The target was a polymerase beta nucleotidyltransferase domain-containing protein from Pseudomonadota.

Target sequence: MNIEDMKNAVAKWAVTEPIIRKAYVFGSRVRGTHKPNSDLDVAVEIYTLLGDENPLTTWICEAQRLKASIAGIVPMIIDLYWYGGAIETPCVHAGLQDGNIMVFDAEAALPT

Starting minibinder: QSVYRFRLIDGEGRIYDLEVDKKKATVRFYVNGREKAFAQVDPAALPNEAELERLHKNIVRRFQ

Here is the predicted structure of the unmutated complex.
């Protein structure tokens, strides 16, 4: 599966999940340092669901469901990460800084 | 102390654990010992212990 197919599959998944604000692919497959059976690293920014205090609460409650849904659509083993920005999630941020492709932005599709 | 663990047990005997490791900067949530969620977060962005206990209670409520 090439990088373009991976991008399209993750974007197809993200469209099906209303809580996803942005999705990125990153890690060894984006840098080109991967092995043939390497996982695909995916990071997501999420909306906070109504009634949750913060996005960390939403992530903890939704992570298992999101992992199951992406596994049902993307034919690769996914390492799925919550990205809350450079301040809240600096390790994920550093991983994204090393090389990423944004594959979905829920707000980019809004009409003007 | 670099690791905080909060445990709740519901009326059906299910065990809900929230583990916060400030040195590793990780948050993990378990139901009956099985990991349900993981986040890598800056320790400085984590709330204080009382707020973590409230967070844990709110997460458990969502799993009801």
């Amino acid at each position: 599966m090439n990088i373009e197919d991976m991008k399209n599959a993750v974007a197809k998944w993200a469209v099906t999940e209303p809580i996803i604000r942005k999705a990125y692919v990153f890690g060894s497959r984006v840098r080109g340092t991967h092995k043939p059976n390497s996982d695909l690293d995916v990071a997501v920014e999420i909306y906070t669901l109504l009634g949750d205090e913060n996005p960390l609460t939403t992530w903890i409650c939704e992570a298992q469901r999101l992992k199951a849904s992406i596994a049902g659509i993307v034919p690769m083993i996914i390492d799925l990460y919550w990205y809350g920005g450079a301040i809240e999630t600096p390790c994920v941020h550093a991983g994204l800084q090393d090389g990423n492709i944004m594959v979905f932005d829920a707000e980019a599709a809004l009409p003007t | 102390q670099s690791v905080y663990r909060f445990r709740l047990i519901d009326g059906e005997g299910r065990i809900y654990d929230l583990e916060v490791d400030k040195k590793k900067a990780t948050v993990r949530f378990y139901v009956n010992g099985r990991e349900k969620a993981f986040a890598q977060v800056d320790p400085a962005a984590l709330p204080n212990e009382a707020e973590l206990e409230r967070l844990h209670k709110n997460i458990v409520r969502r799993f009801q």

Every structure and binding outcome described here was predicted by computation, and none was measured.

The first mutant carried R62V, in the binder's helix, where Arg62 had formed salt bridges with the target's Asp52 and Glu62 and rested against Cys61. Predicted affinity was lower than for the starting design, which remained the reference, the best design so far. No reliable complex emerged. Valine is short and uncharged, so it probably left the acidic pair without a partner.

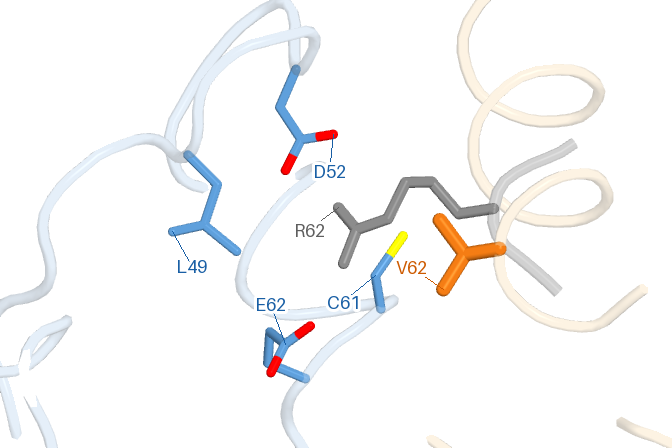
R62V beside the target's Asp52, Cys61 and Glu62, with the old side chain gray, the new one orange and target residues blue. Dashes in these pictures mark polar contacts in a single prediction; some don't hold up in repeat predictions, and the text doesn't count them.

Q40E changed a residue of the binder's fourth strand that lay against the target's Cys91. The substitution was computed to be favorable, and this mutant became the reference. Glu40 kept the same contact with nearly the same shape, so the added negative charge may have mattered, although the contacts did not show how.

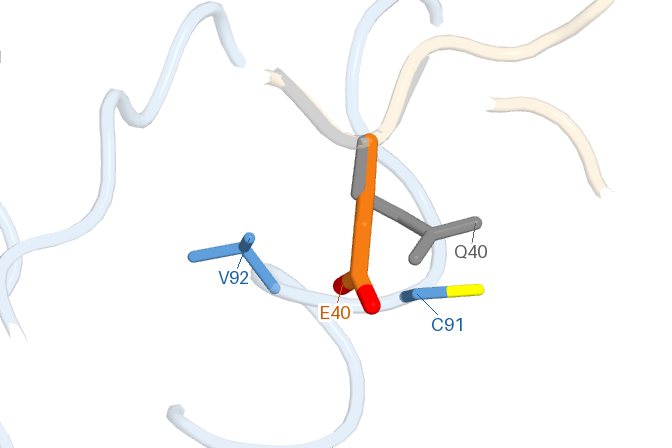
Q40E with the target's Cys91 and Val92.

In the binder's helix, I59W replaced an isoleucine nestled against the target's Thr57, Ile60 and Cys61. Predicted binding was greatly reduced. The mutant could not be placed on the target with confidence, perhaps because the indole ring was too bulky for this largely nonpolar patch.

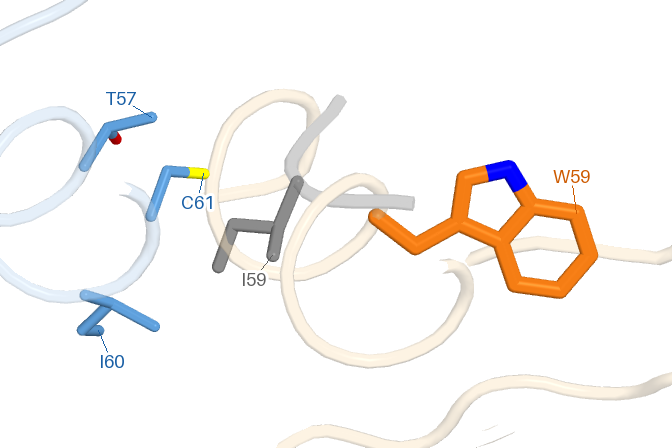
I59W with the target's Thr57, Ile60 and Cys61.

F38Y added a hydroxyl to a fourth-strand residue whose backbone was hydrogen-bonded to the target's Trp59. This was predicted to be damaging. Tyr38 retained the backbone bond, and the contacts offered no explanation for the decline.

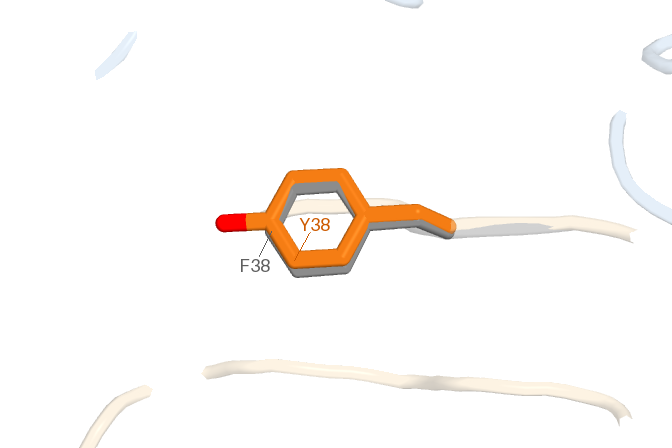
F38Y, with no target residue near enough to be drawn.

R62M exchanged the binder arginine that bridged the target's Asp52 and Glu62 for a long, neutral side chain. Predicted affinity was much lower. Met62 still reached Cys61, but the salt bridges disappeared, and the binder's Glu40 and Val41 lost touch with the target's Cys91 and Trp82, respectively. Length and nonpolar contact apparently could not stand in for charge.

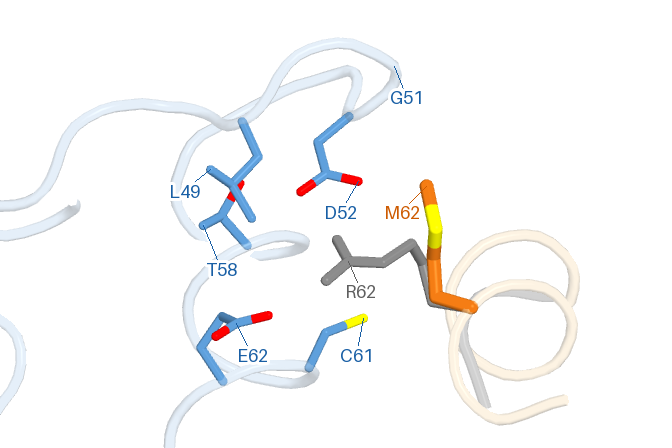
R62M among the target's Asp52, Thr58, Cys61 and Glu62.

With R62N, a small polar amide took the place of the same salt-bridging arginine. The substitution was computed to be strongly unfavorable, and it yielded no trustworthy binding mode. Asparagine can donate hydrogen bonds, but probably lacked the reach and charge to engage the target's acidic pair.

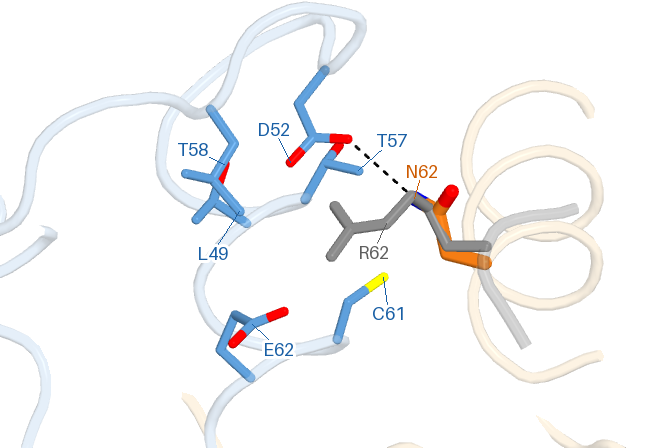
R62N near the target's Asp52, Cys61 and Glu62.

A39F enlarged an alanine in the binder's fourth strand that only grazed the target's Leu56, Trp59 and Trp82. Predicted binding was sharply reduced. Phe39 met the target's Trp59, Ile60 and Ala63, and the binder shifted, letting its Asp42 touch Thr89 and Cys91 and hydrogen-bond to the Cys91 backbone. However, the binder's Phe29 and Ala37 left Ile60, and its Phe38 lost the bond to Trp59. The ring seemed to have displaced the strand instead of filling spare room.

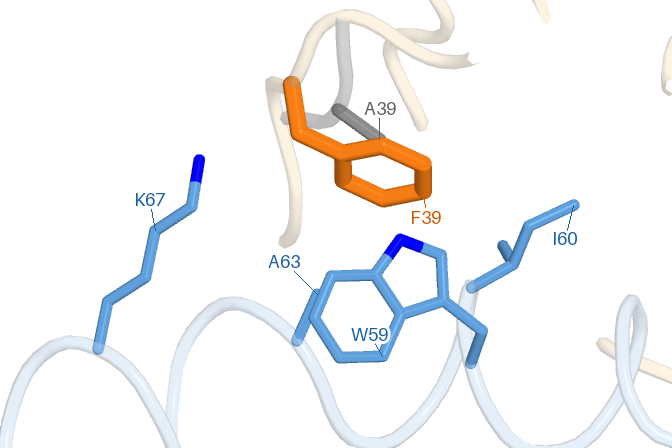
A39F with the target's Trp59, Ile60 and Ala63, the old binder superimposed on the new pose.

I59T put a smaller, polar residue where the binder's isoleucine contacted the target's Thr57, Ile60 and Cys61. It was predicted to be highly damaging, and the placement of the binder became uncertain. Threonine kept the branched shape, but presumably offered too little nonpolar surface.

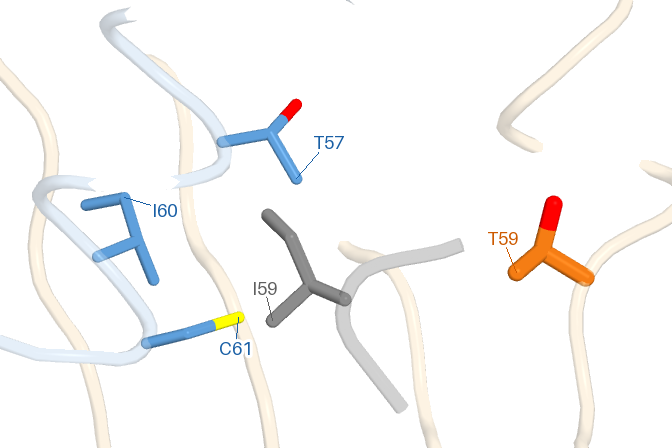
I59T by the target's Thr57, Ile60 and Cys61, the mutant superimposed on the reference pose.

I59G removed the side chain from that same contact with the target's Thr57, Ile60 and Cys61. Predicted affinity was far lower, with no dependable model of the complex. Glycine would leave a gap and could loosen the helix. Together, the substitutions here suggested a need for a medium-sized hydrophobic residue.

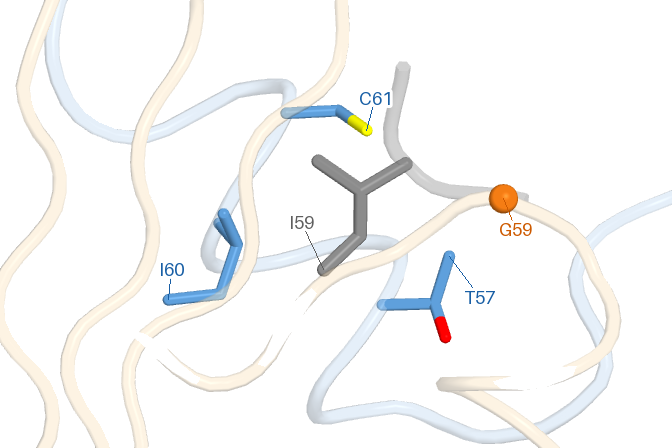
I59G by the target's Thr57, Ile60 and Cys61, the mutant overlaid on the reference pose.

R62W placed a broad aromatic ring where the binder's arginine paired with the target's Asp52 and Glu62. The change was computed to be very unfavorable. No convincing arrangement was found, consistent with bulk being a poor replacement for positive charge.

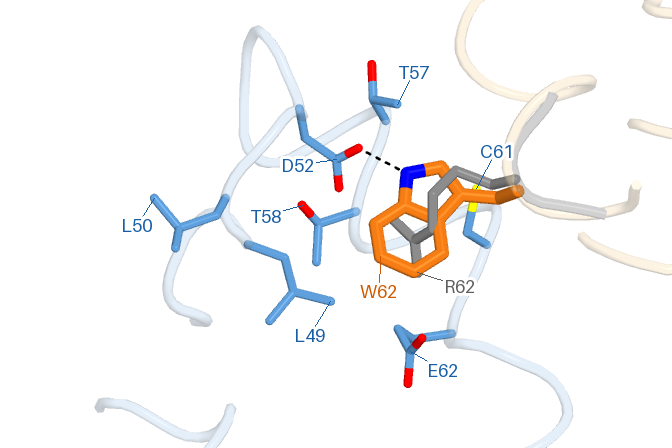
R62W with the target's Leu49, Asp52, Cys61 and Glu62.

R62P introduced proline at that helical position, in place of the arginine contacting the target's Asp52, Cys61 and Glu62. Predicted binding was severely reduced, and the docking was unreliable. Proline may have distorted the helix, but the simplest explanation was the one shared by every replacement here, loss of the salt bridges.

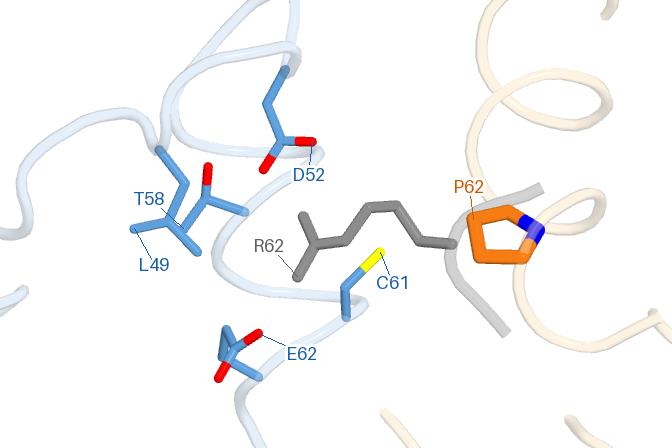
R62P near the target's Asp52, Cys61 and Glu62, the mutant overlaid on the reference pose.

A45K lengthened an alanine in the binder's loop that sat against the target's Glu88. This was predicted to be very damaging. Lys45 touched the target's Ile87 and Glu88 without forming a salt bridge, while the binder's Glu40 gained contact with Thr89 and hydrogen bonds to the backbone of Cys91 and Val92. These gains left the outcome unexplained, though a long, charged side chain may have been awkward to accommodate.

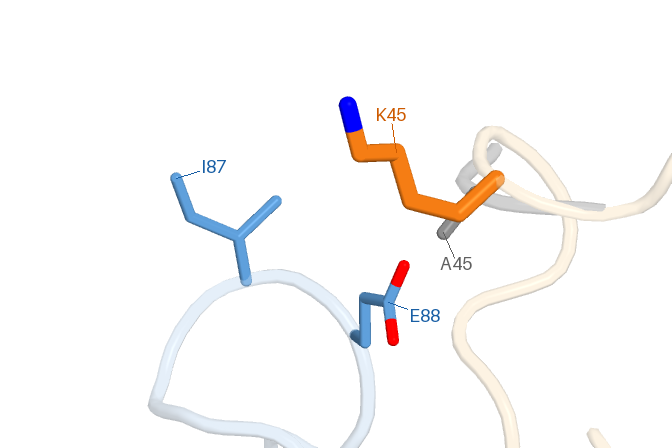
A45K with the target's Ile87 and Glu88.

L55F altered a leucine in the binder's helix that leaned on the target's Thr57. Predicted affinity was much higher, and the mutant, which retained Q40E, became the reference. Phe55 contacted the target's Leu56 as well as Thr57, and the binder's Val41 also reached Leu56. The larger ring likely helped bury this hydrophobic target residue.

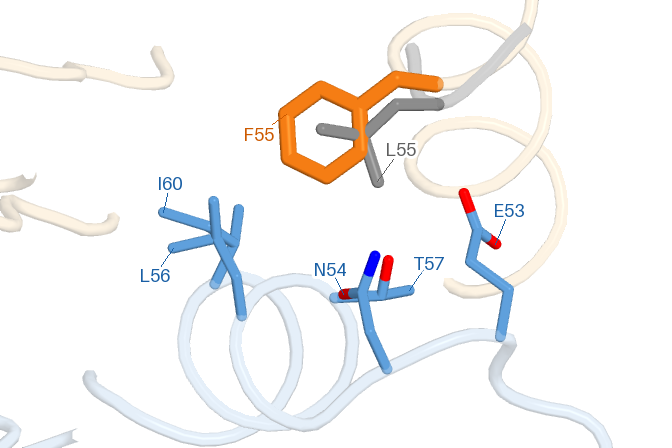
L55F with the target's Glu53, Leu56, Thr57 and Ile60.

D42E extended a binder loop residue that touched the target's Pro90 and shared a backbone hydrogen bond with Glu88. The substitution was predicted to be advantageous and was carried into the reference. Glu42 lay along the target's Thr89, Pro90 and Cys91 and hydrogen-bonded to the backbone of Cys91 and Val92. The extra methylene probably let the carboxylate reach amides exposed at the start of a target helix.

The binder also moved. Its Val27 and Ala39 met the target's Ile60 and its Ala44 met Glu88, while its Phe29, Lys36 and Phe38 gave up their contacts with Ile60, Gln64 and Trp59, respectively.

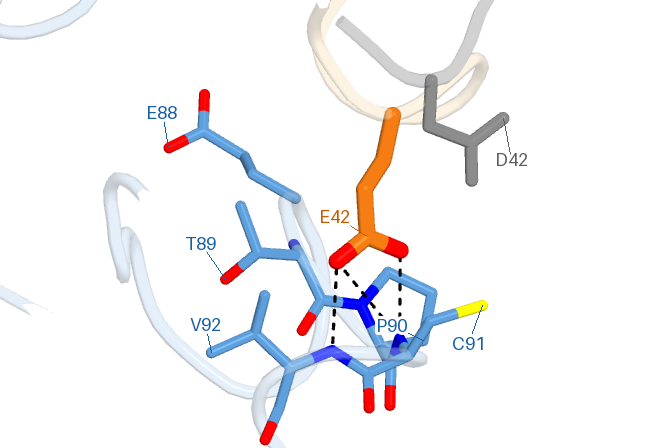
D42E with the target's Glu88 through Val92, the old binder superimposed on the new pose.

E42W replaced the binder glutamate that lay along the target's Thr89 to Cys91 and bonded to the Cys91 and Val92 backbone. Predicted binding was markedly reduced. Trp42 touched only Cys91, although the binder's Val41 picked up the target's Leu56 and Ile60. Those nonpolar contacts apparently did not repay the lost hydrogen bonds.

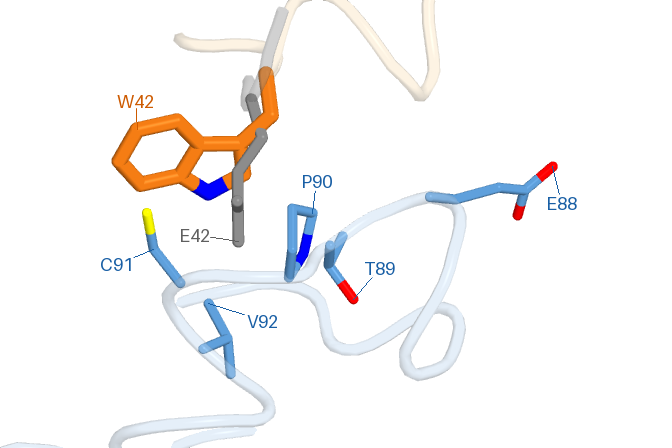
E42W with the target's Glu88 through Val92.

A44I enlarged a binder loop alanine resting on the target's Glu88 and Pro90. It was predicted to be tolerated, with affinity about unchanged, and the reference stayed as it was. Ile44 touched the same residues, while the binder's Ala45 lost its contact with the target's Trp82 and its backbone bond to Glu88. Any benefit of the added bulk may have been offset by those losses.

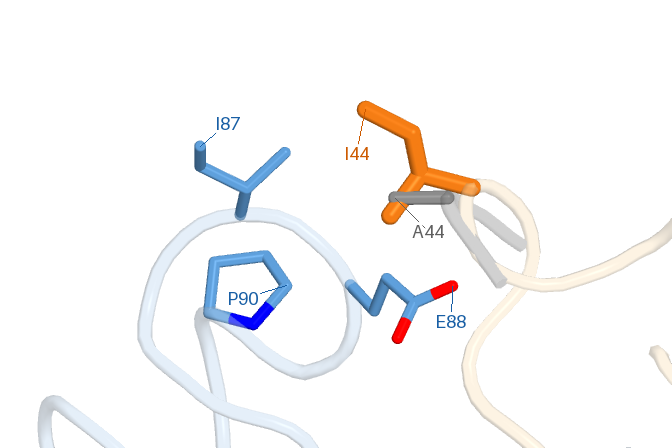
A44I with the target's Ile87, Glu88 and Pro90.

The best design combined Q40E, L55F and D42E. Its interface was modelled with confidence, and its predicted affinity was far higher than that of the starting design.

Final minibinder: QSVYRFRLIDGEGRIYDLEVDKKKATVRFYVNGREKAFAEVEPAALPNEAELERFHKNIVRRFQ

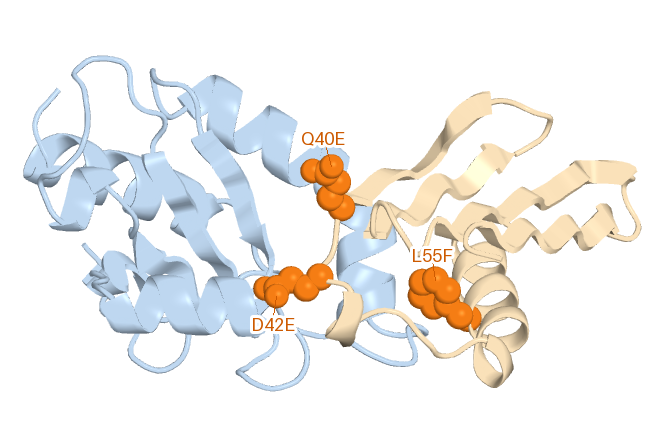
The whole final complex, with the target pale blue, the binder pale orange and the side chains changed from the start as orange spheres.

For this target, the predictions favored arginine at binder position 62 to pair with the target's Asp52 and Glu62, isoleucine at 59 against Cys61, and phenylalanine at 55 over Leu56. They also favored glutamate at binder position 42, bonded to the target's Cys91 and Val92 backbone. Glutamate was preferred to glutamine at 40, though it had no clear target contact in the final model.

Small binder residues, Val27, Ala37 and Ala39, covered the target's Ile60, and the binder's Ala44 and Ala45 lay against Glu88. The binder's Arg54 and Asn58 added polar contacts around the target's Glu53, although neither was varied.

In the binder, the predictions argued against neutral residues at 62, much larger, smaller or polar ones at 59, bulky aromatics at 39 and 42, tyrosine at 38 and lysine at 45. Added size was favored at 42 and 55, where it appeared to reach a suitable partner, but new contacts alone did not ensure higher predicted affinity.